Scientist: Which surface of the target does the binder cover?

Colleague: A largely hydrophobic helix face and its surroundings, on a member of the bacterial microcompartments protein family.

Scientist: The target sequence is: MATQAIGILETKGLIALVQGTDAMLKSANVEVAGPMTGVGSALVSVTIRGDVAAVKAAIETGADSASQHGEVVSAHVIARPHEDTETIIPHSQAAAKPAAKRSAK

The starting antibody Fv is: VH: EVQLVQSGAEVKKPGSSVKVSCKASGGDFSTDLFSWVRQAPGQGLEWMGGIIPLIGLENYAQKFQGRVTITADESTSTAYMELSSLRSEDTAVYYCARESMKDVSSPIWGQGTLVTVSS VL: NFMLTQPHSVSESPGKTVTISCTRSSGSIDDNYVYWYQQRPGSAPTTVIYRDDKLASGVPDRFSGSIDSSSNSASLTISGLKTEDEADYYCQSQEESIVAKVFGGGTKLTVL

Folding the sequences together gives this model.
């Protein structure tokens, strides 16, 4: 069984993240690989996995969709992650503000 | 058409648990935010927690941390709230509310579920 | 970590205008969207205003929402007051995370 690729989409706020995640899952054969995470900031992220081509296509589509609803901070693809990568990706609180909502006010 | 239908009223003894269901129809269940809010007799609205199924996000008010569990079942489009170690002070109407994270619109409220905790 | 403070009760005569305030204790009222809910006795809440000033479907346009940055508050204004407007009104805001909600204590509107 080949190790799946991982994609990580990071946004300011949950609205952009939900929109980007929905677009990723609808546009490619990928799945959410764990709960949303944040790293000591107002930023939120989601991790997806699947075949390398599917993850690359999903991340591109998801980042484009998310950017229409808020700020995309980063989008990464890890083509051949080490087997332990999932265990070191931290879980986060669901506390980050959506950047787009704050900007729209 | 977007709707929320909650399970029926319950009478519970102190120390037991209750699980209230919130059946959603219409819309996109997985991308919605489902919130649980309760109201004790003669009191205001009190947020308990919420869930966004798509991203596996759960958050709980600190007052209820450790006693409340909020879950979602994608296959039945149903959100759940379970409150354990019930006390008489937990007697309240429990509401679910739903708002779209995709097509930002006004929140929709369920009809409420009365939970009575008495010996 | 903020509170929303509403007057406990307000009253006004039919045909007049009433304003219900919702003051944020810390941080800026501009940081997060404000929602307003109406609750008649024995009924579930219904949304009247969402995202500061947007009118929910089916709500009469004599209801309006506004934000006042200088007093760090939101307001619900009901013009042409009718006896059917007699209800409890709650403001609600969200902390930085949109899954964490803060409710005001509620205001009982009496129409004399």
């Amino acid at each position: 069984m080949a190790t799946q690729a991982i994609g990580i989409l990071e946004t300011k706020g949950l609205i952009a993240l939900v929109q980007g995640t929905d677009a990723m899952l609808k546009s490619a054969n990928v799945e959410v690989a764990g709960p949303m995470t944040g790293v000591g900031s107002a930023l939120v992220s989601v991790t997806i996995r699947g075949d390398v081509a599917a993850v690359k296509a999903a991340i591109e589509t998801g980042a484009d969709s998310a950017s229409q609803h808020g700020e995309v901070v980063s989008a990464h693809v890890i083509a051949r992650p080490h087997e332990d990568t999932e265990t070191i990706i931290p879980h986060s609180q669901a506390a980050a503000k959506p950047a787009a909502k704050r900007s729209a006010k | 058409e977007v709707q929320l239908v909650q399970s029926g009223a319950e009478v519970k003894k102190p120390g037991s648990s209750v699980k209230v269901s919130c059946k959603a129809s219409g819309g996109d269940f997985s991308t919605d935010l489902f919130s649980w809010v309760r109201q004790a007799p003669g009191q205001g609205l009190e947020w308990m927690g919420g869930i966004i199924p798509l991203i596996g996000l759960e958050n709980y008010a600190q007052k209820f941390q450790g006693r409340v569990t909020i879950t979602a079942d994608e296959s039945t489009s149903t959100a759940y709230m379970e409150l354990s170690s019930l006390r008489s002070e937990d007697t309240a109407v429990y509401y679910c509310a739903r708002e779209s994270m995709k097509d930002v619109s006004s929140p929709i409220w369920g009809q409420g579920t009365l939970v009575t905790v008495s010996s | 970590n903020f509170m929303l403070t509403q007057p406990h009760s307000v009253s006004e005569s039919p045909g007049k205008t009433v304003t219900i305030s919702c003051t944020r204790s810390s941080g800026s009222i501009d940081d997060n969207y404000v929602y307003w809910y109406q609750q008649r006795p024995g009924s579930a809440p219904t949304t009247v205003i969402y995202r500061d000033d947007k009118l929910a479907s089916g709500v009469p346009d004599r209801f309006s929402g506004s934000i006042d940055s200088s007093s760090n508050s939101a307001s619900l204004t009901i013009s042409g007051l009718k006896t059917e407007d007699e209800a409890d009104y709650y403001c609600q805001s969200q902390e930085e995370s949109i899954v964490a909600k803060v409710f005001g204590g509620g205001t009982k509107l009496t129409v004399l």

Colleague: H: and L: mark its heavy and light chains, each numbered sequentially; unprefixed residues are the target's. All structures and binding effects are computed, not measured, and may be mistaken.

Scientist: L:Ser97 and L:Ile98 in CDR-L3 graze Leu14. Do L:p.Ser97Asp and L:p.Ile98Pro disrupt association?

Colleague: No, predicted association is essentially unaffected. The binder shifts, with proline against Leu14 and aspartate finding no lasting partner. Neither replacement is kept.

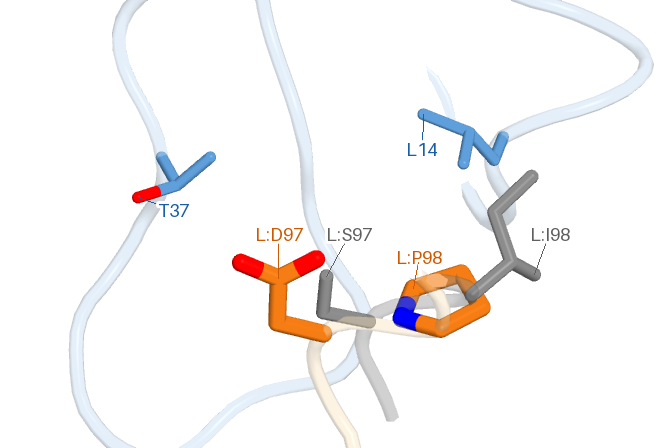
L:p.Ser97Asp and L:p.Ile98Pro with Leu14 and Thr37, showing old side chains in gray overlaid on the new pose, new ones in orange and target residues in blue. Only one of the repeated predictions is pictured each time, with dashes for its possible hydrogen bonds; the text counts only contacts that most of the models share.

Scientist: H:Met101 in CDR-H3 covers Leu14, Ile15 and Val18; L:Glu95 has no stable contact. Do H:p.Met101Gln and L:p.Glu95Tyr enhance affinity?

Colleague: No, predicted affinity is diminished. Glutamine retains only Val18, and tyrosine stays unengaged. A polar amide may suit this greasy patch poorly.

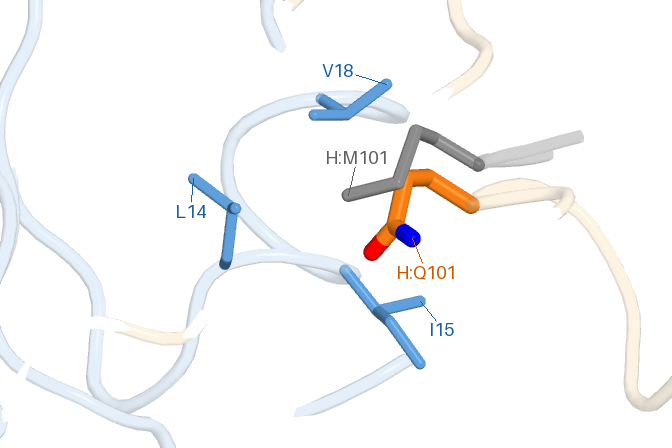
H:p.Met101Gln with Leu14, Ile15 and Val18.

Scientist: H:Leu57 in CDR-H2 touches Leu14 and Met36. Does H:p.Leu57Ile, with L:p.Ser97His near Leu14, cost us any binding?

Colleague: No, modelled binding holds. Isoleucine gives up Leu14 while histidine reaches Ala42, perhaps an even trade. The start remains the running best.

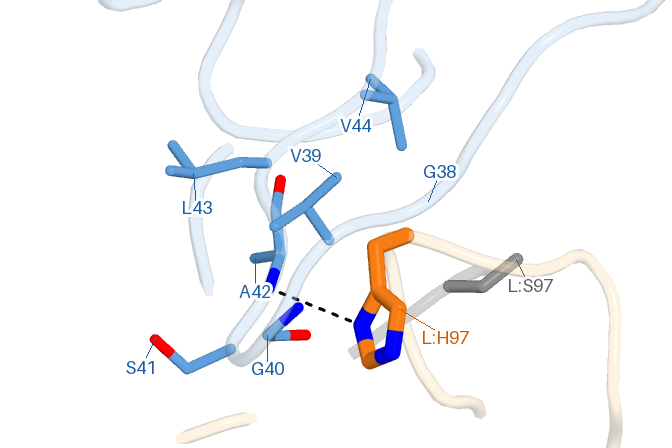
L:p.Ser97His with the stretch from Gly38 to Val44.

Scientist: H:Leu54 rests on Val18, Thr21 and Asp22; L:Asn32 has no regular partner. Are H:p.Leu54Phe and L:p.Asn32Glu likely to reinforce the interaction?

Colleague: No, it is predicted to stay much as is, so neither is kept. The ring adds Leu25 and glutamate brushes Lys105, but H:Thr31 leaves the helix, possibly cancelling any gain.

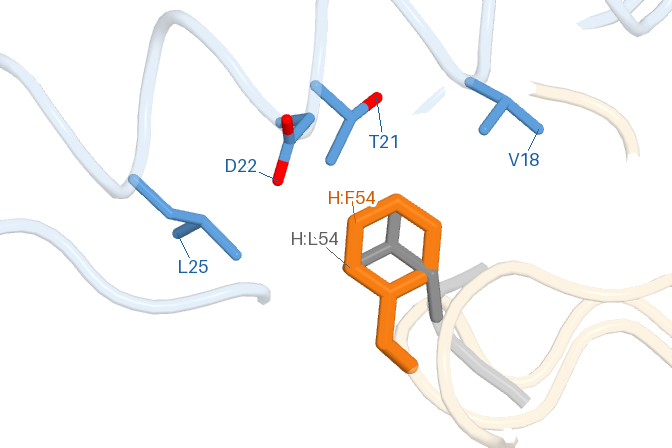
H:p.Leu54Phe with Val18, Thr21, Asp22 and Leu25.

Scientist: L:Tyr33 in CDR-L1 makes no lasting contact, and L:Ile98 skims Leu14. Do L:p.Tyr33Leu and L:p.Ile98Pro disrupt association?

Colleague: No, predicted association is promoted, and this candidate becomes the running best. Neither new residue holds the target, but the binder resettles: L:Arg51 meets Ile15, H:Ile52 meets Leu14, and L:Glu96 hydrogen-bonds to Leu14's backbone. The benefit seems indirect, and neither replacement can be credited alone.

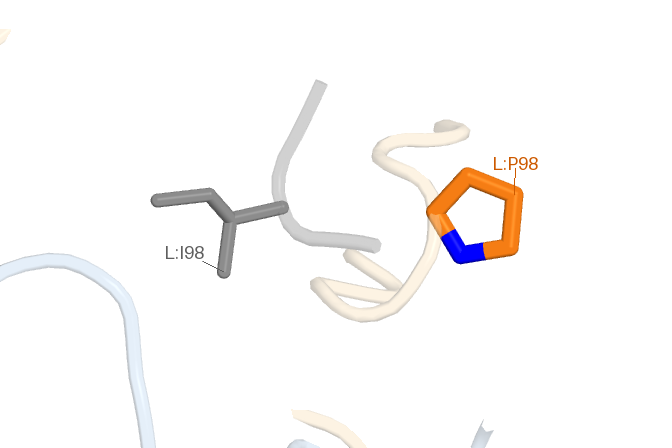
L:p.Ile98Pro, with no target residue close enough to draw.

Scientist: H:Thr31 now touches Val18, while L:Glu96 holds Leu14. Do H:p.Thr31Phe and L:p.Glu96Met enhance affinity over the running best?

Colleague: No, computed affinity is diminished. Phenylalanine meets Asp22, and methionine touches Leu14, Ala42 and Val44. Losing glutamate's hydrogen bond and the salt bridge from H:Lys102 to Asp22 may outweigh that packing.

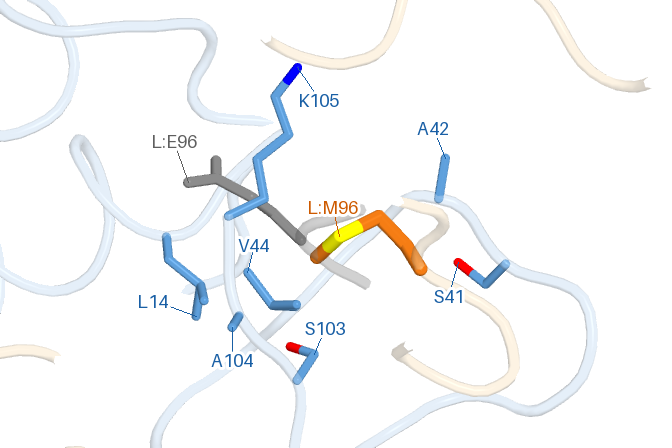
L:p.Glu96Met with Leu14, Ser41, Ala42 and Val44.

Scientist: H:Met101 sits on Val18, and L:Arg51 in CDR-L2 on Ile15. Do H:p.Met101Phe and L:p.Arg51Met cost us anything?

Colleague: Yes, some predicted binding is lost. Phenylalanine spans Leu14, Ile15 and Val18, its backbone bonding to Gln19, but L:Met51 lets go of Ile15. Light-chain hydrogen bonds to Leu14 and Leu43 also vanish, which may explain the decline.

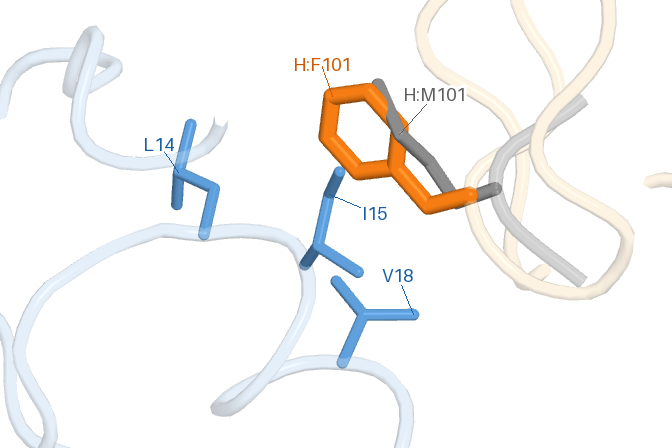
H:p.Met101Phe with Leu14, Ile15 and Val18.

Scientist: H:Leu57 contacts Met36, and H:Met101 contacts Val18. Are H:p.Leu57Arg and H:p.Met101Tyr likely to reinforce the interaction?

Colleague: No, it is predicted to be severely undermined. Arginine lies against Pro35, and tyrosine makes the same contacts as the preceding phenylalanine. L:Ser97 loses Val39 and Gly40, suggesting that the bulkier pair dislodges the light chain from that target loop.

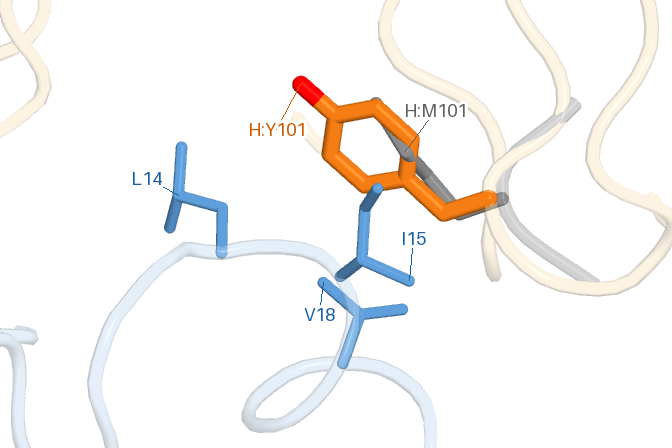
H:p.Met101Tyr with Leu14, Ile15 and Val18.

Scientist: H:Ile55 touches Thr21 and Met36, pairing backbones with the latter; H:Val104 touches Ile15. Do H:p.Ile55Tyr and H:p.Val104Leu disrupt association?

Colleague: Yes, modelled association is greatly disrupted. Those contacts persist and tyrosine adds Val18 and Val32, but H:Thr31 and H:Ile52 lose Val18. The ring may crowd its neighbours off the helix.

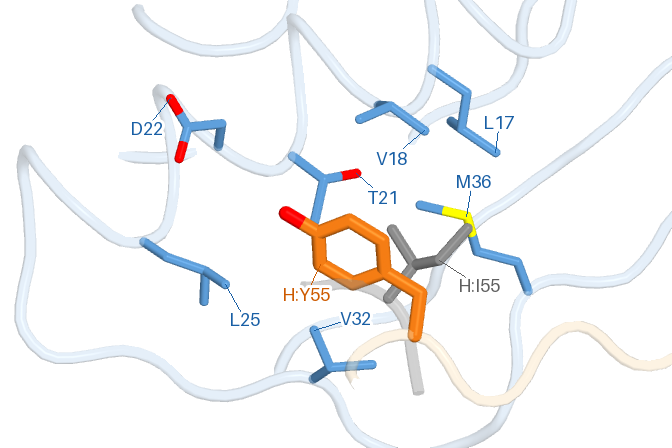
H:p.Ile55Tyr with Val18, Thr21, Val32 and Met36.

Scientist: Take H:Ile55 on Thr21 and Met36 again, and H:Met101 on Val18. Does the candidate with H:p.Ile55Met and H:p.Met101Arg show enhanced affinity?

Colleague: No, predicted affinity is sharply diminished. No reliable placement emerges, so contacts cannot explain it. Putting a charge on a hydrophobic patch is one possible cause.

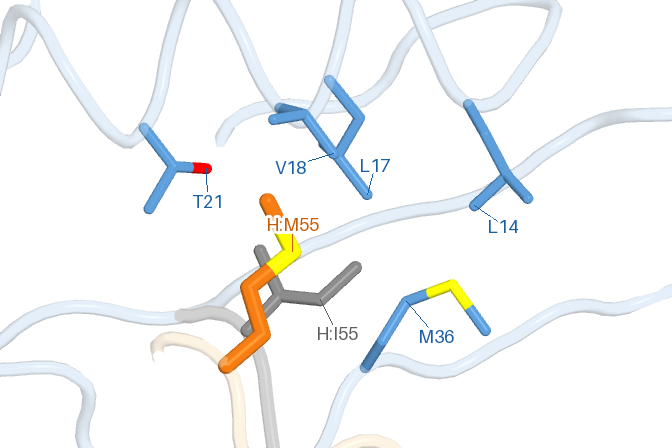
H:p.Ile55Met overlaid on the earlier pose, with Leu17, Thr21 and Met36.

Scientist: L:Arg51 touches Ile15, and L:Ser97 hydrogen-bonds to the backbone of Val39, Gly40 and Leu43. Do L:p.Arg51Met and L:p.Ser97Asn cost us binding?

Colleague: Yes, the predicted loss is large. Methionine disengages, asparagine merely grazes Leu14, and L:Glu96 loses its hold. Serine was replaceable in the starting pose, but its small hydroxyl side chain may matter now that it nestles against the loop.

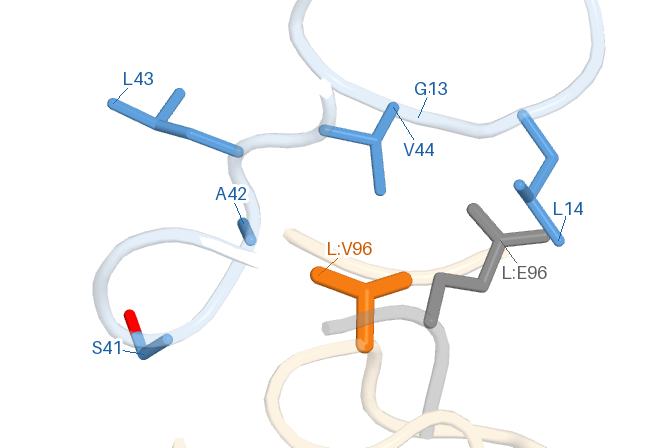
L:p.Glu96Val with Leu14, Ala42 and Val44.

Scientist: Before that pair in the order comes H:p.Met101Phe with L:p.Glu96Val, replacing residues on Val18 and Leu14 respectively. Are these likely to reinforce the interaction?

Colleague: No, it is expected to be undermined. Phenylalanine again covers the helix patch, while valine moves to Ala42 and Val44. Valine's side chain cannot hydrogen-bond to Leu14, and L:Ser97 loses its bond to Val39, so polar anchoring probably suffers, as it does with L:p.Arg51Met and L:p.Ser97Asn.

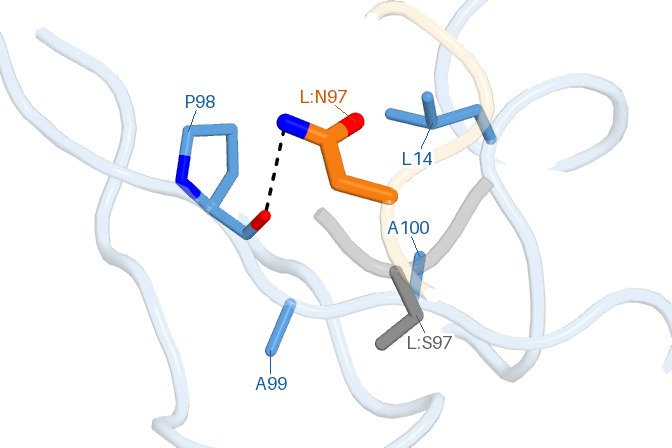
L:p.Ser97Asn with the target's Leu14, Pro98, Ala99 and Ala100.

Scientist: H:Ile52 lies against Leu14 and Val18, and L:Glu96 bonds to Leu14. Do H:p.Ile52Phe and L:p.Glu96Tyr disrupt association?

Colleague: Yes, predicted association is badly disrupted, with no trustworthy pose to interpret. Two rings may be too much around Leu14.

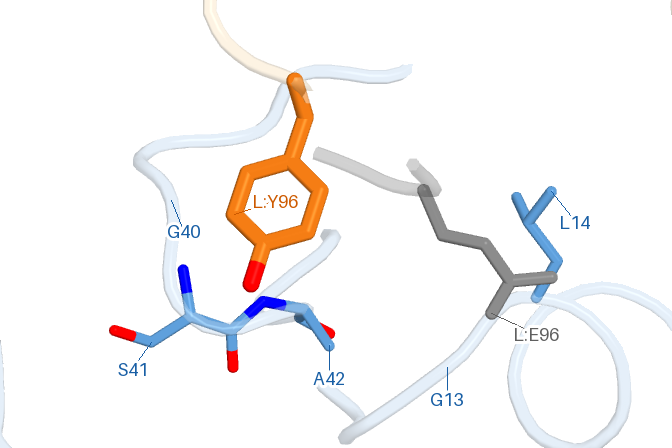
L:p.Glu96Tyr overlaid on the earlier pose, with Gly13, Leu14 and Ser41.

Scientist: H:Ile52 touches Leu14 and Val18; H:Leu54 touches Thr21, Asp22 and Leu25. Do H:p.Ile52Leu and H:p.Leu54Ile enhance affinity?

Colleague: Yes, predicted affinity is enhanced, making this the running best. Both positions keep their partners, and H:Ile54 adds Val18. H:Ile55 reaches Leu17 and Val46, though packing against Met36 is lost. Different branching at the same size may fit the helix more snugly.

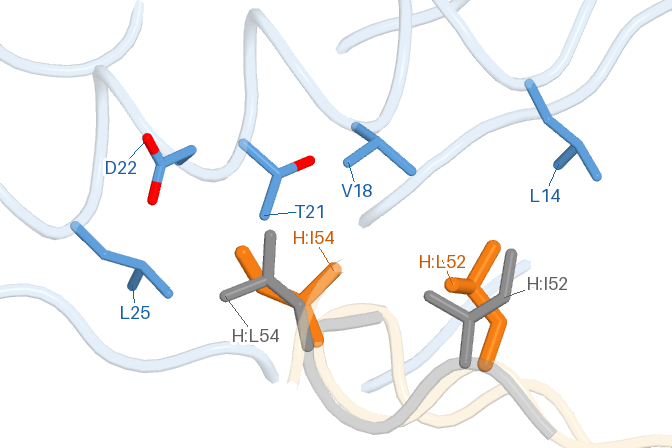
H:p.Ile52Leu and H:p.Leu54Ile with Leu14, Val18, Thr21, Asp22 and Leu25.

Scientist: H:Gly56 skims Pro35, and H:Asp103 has no consistent contact. Do H:p.Gly56Leu and H:p.Asp103Glu cost us anything?

Colleague: No, computed binding holds. Leucine reaches Val32 and Gly34 while glutamate stays free, so packing at this edge seems to add little. Neither is kept.

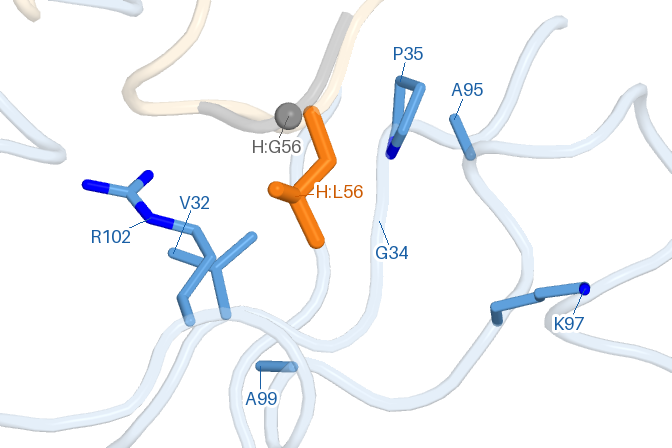
H:p.Gly56Leu with Val32, Gly34 and Pro35.

Scientist: L:Asn32 is unengaged, and L:Glu96 still holds Leu14. Are L:p.Asn32Glu and L:p.Glu96Asp likely to reinforce the interaction?

Colleague: No, it is predicted to be heavily undermined. L:Glu32 only brushes Arg102 and L:Asp96 only Ser41, while L:Ser97 loses its bonds to Ser41 and Leu43. Aspartate keeps the charge but may be too short to reach Leu14's backbone.

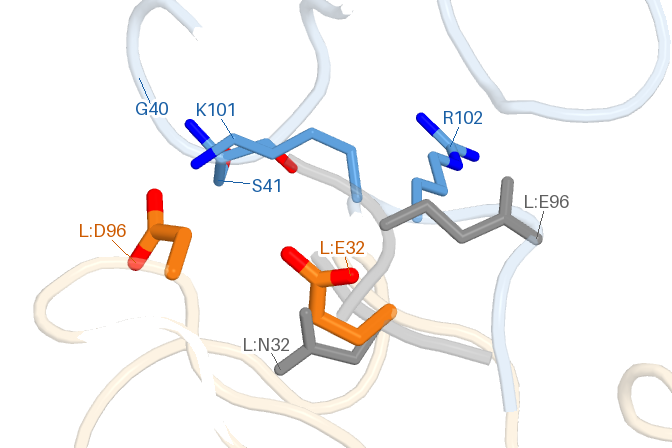
L:p.Asn32Glu and L:p.Glu96Asp with Gly40, Ser41, Lys101 and Arg102.

Scientist: Which candidate is best overall?

Colleague: The one carrying L:p.Tyr33Leu, L:p.Ile98Pro, H:p.Ile52Leu and H:p.Leu54Ile. It is predicted to bind far better than the start, with moderate confidence in the interface. Its sequence is: VH: EVQLVQSGAEVKKPGSSVKVSCKASGGDFSTDLFSWVRQAPGQGLEWMGGILPIIGLENYAQKFQGRVTITADESTSTAYMELSSLRSEDTAVYYCARESMKDVSSPIWGQGTLVTVSS VL: NFMLTQPHSVSESPGKTVTISCTRSSGSIDDNLVYWYQQRPGSAPTTVIYRDDKLASGVPDRFSGSIDSSSNSASLTISGLKTEDEADYYCQSQEESPVAKVFGGGTKLTVL

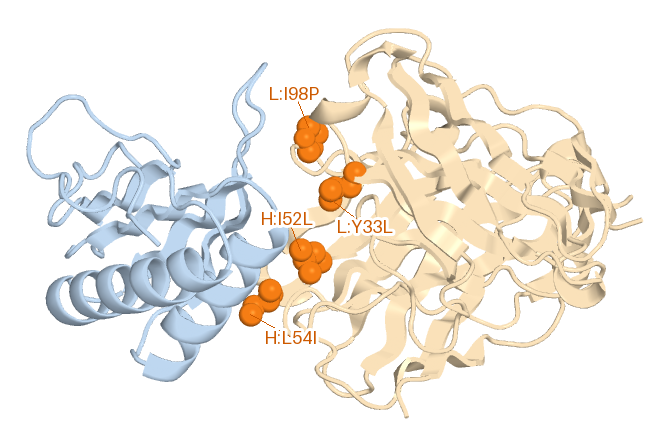
The final complex, with the target pale blue, the binder pale orange and changed side chains as orange spheres.

Scientist: What does this target want from a binder?

Colleague: The predictions favor medium aliphatic side chains along the helix from Leu14 to Leu25: H:Leu52, H:Ile54, H:Ile55 and flexible H:Met101. Beside them, H:Lys102 pairs with Asp22 and L:Arg51 rests on Ile15. They also favor backbone hydrogen bonds from a long L:Glu96 and a small L:Ser97, in the pose that comes with L:Leu33 and L:Pro98.

They disfavor rings in place of H:Leu52 or H:Ile55, polar or aromatic substitutes for H:Met101, and giving up L:Glu96 or L:Arg51. Every replacement comes paired with another, so these preferences are inferences, but extra packing repeatedly fails to make up for lost light-chain hydrogen bonds.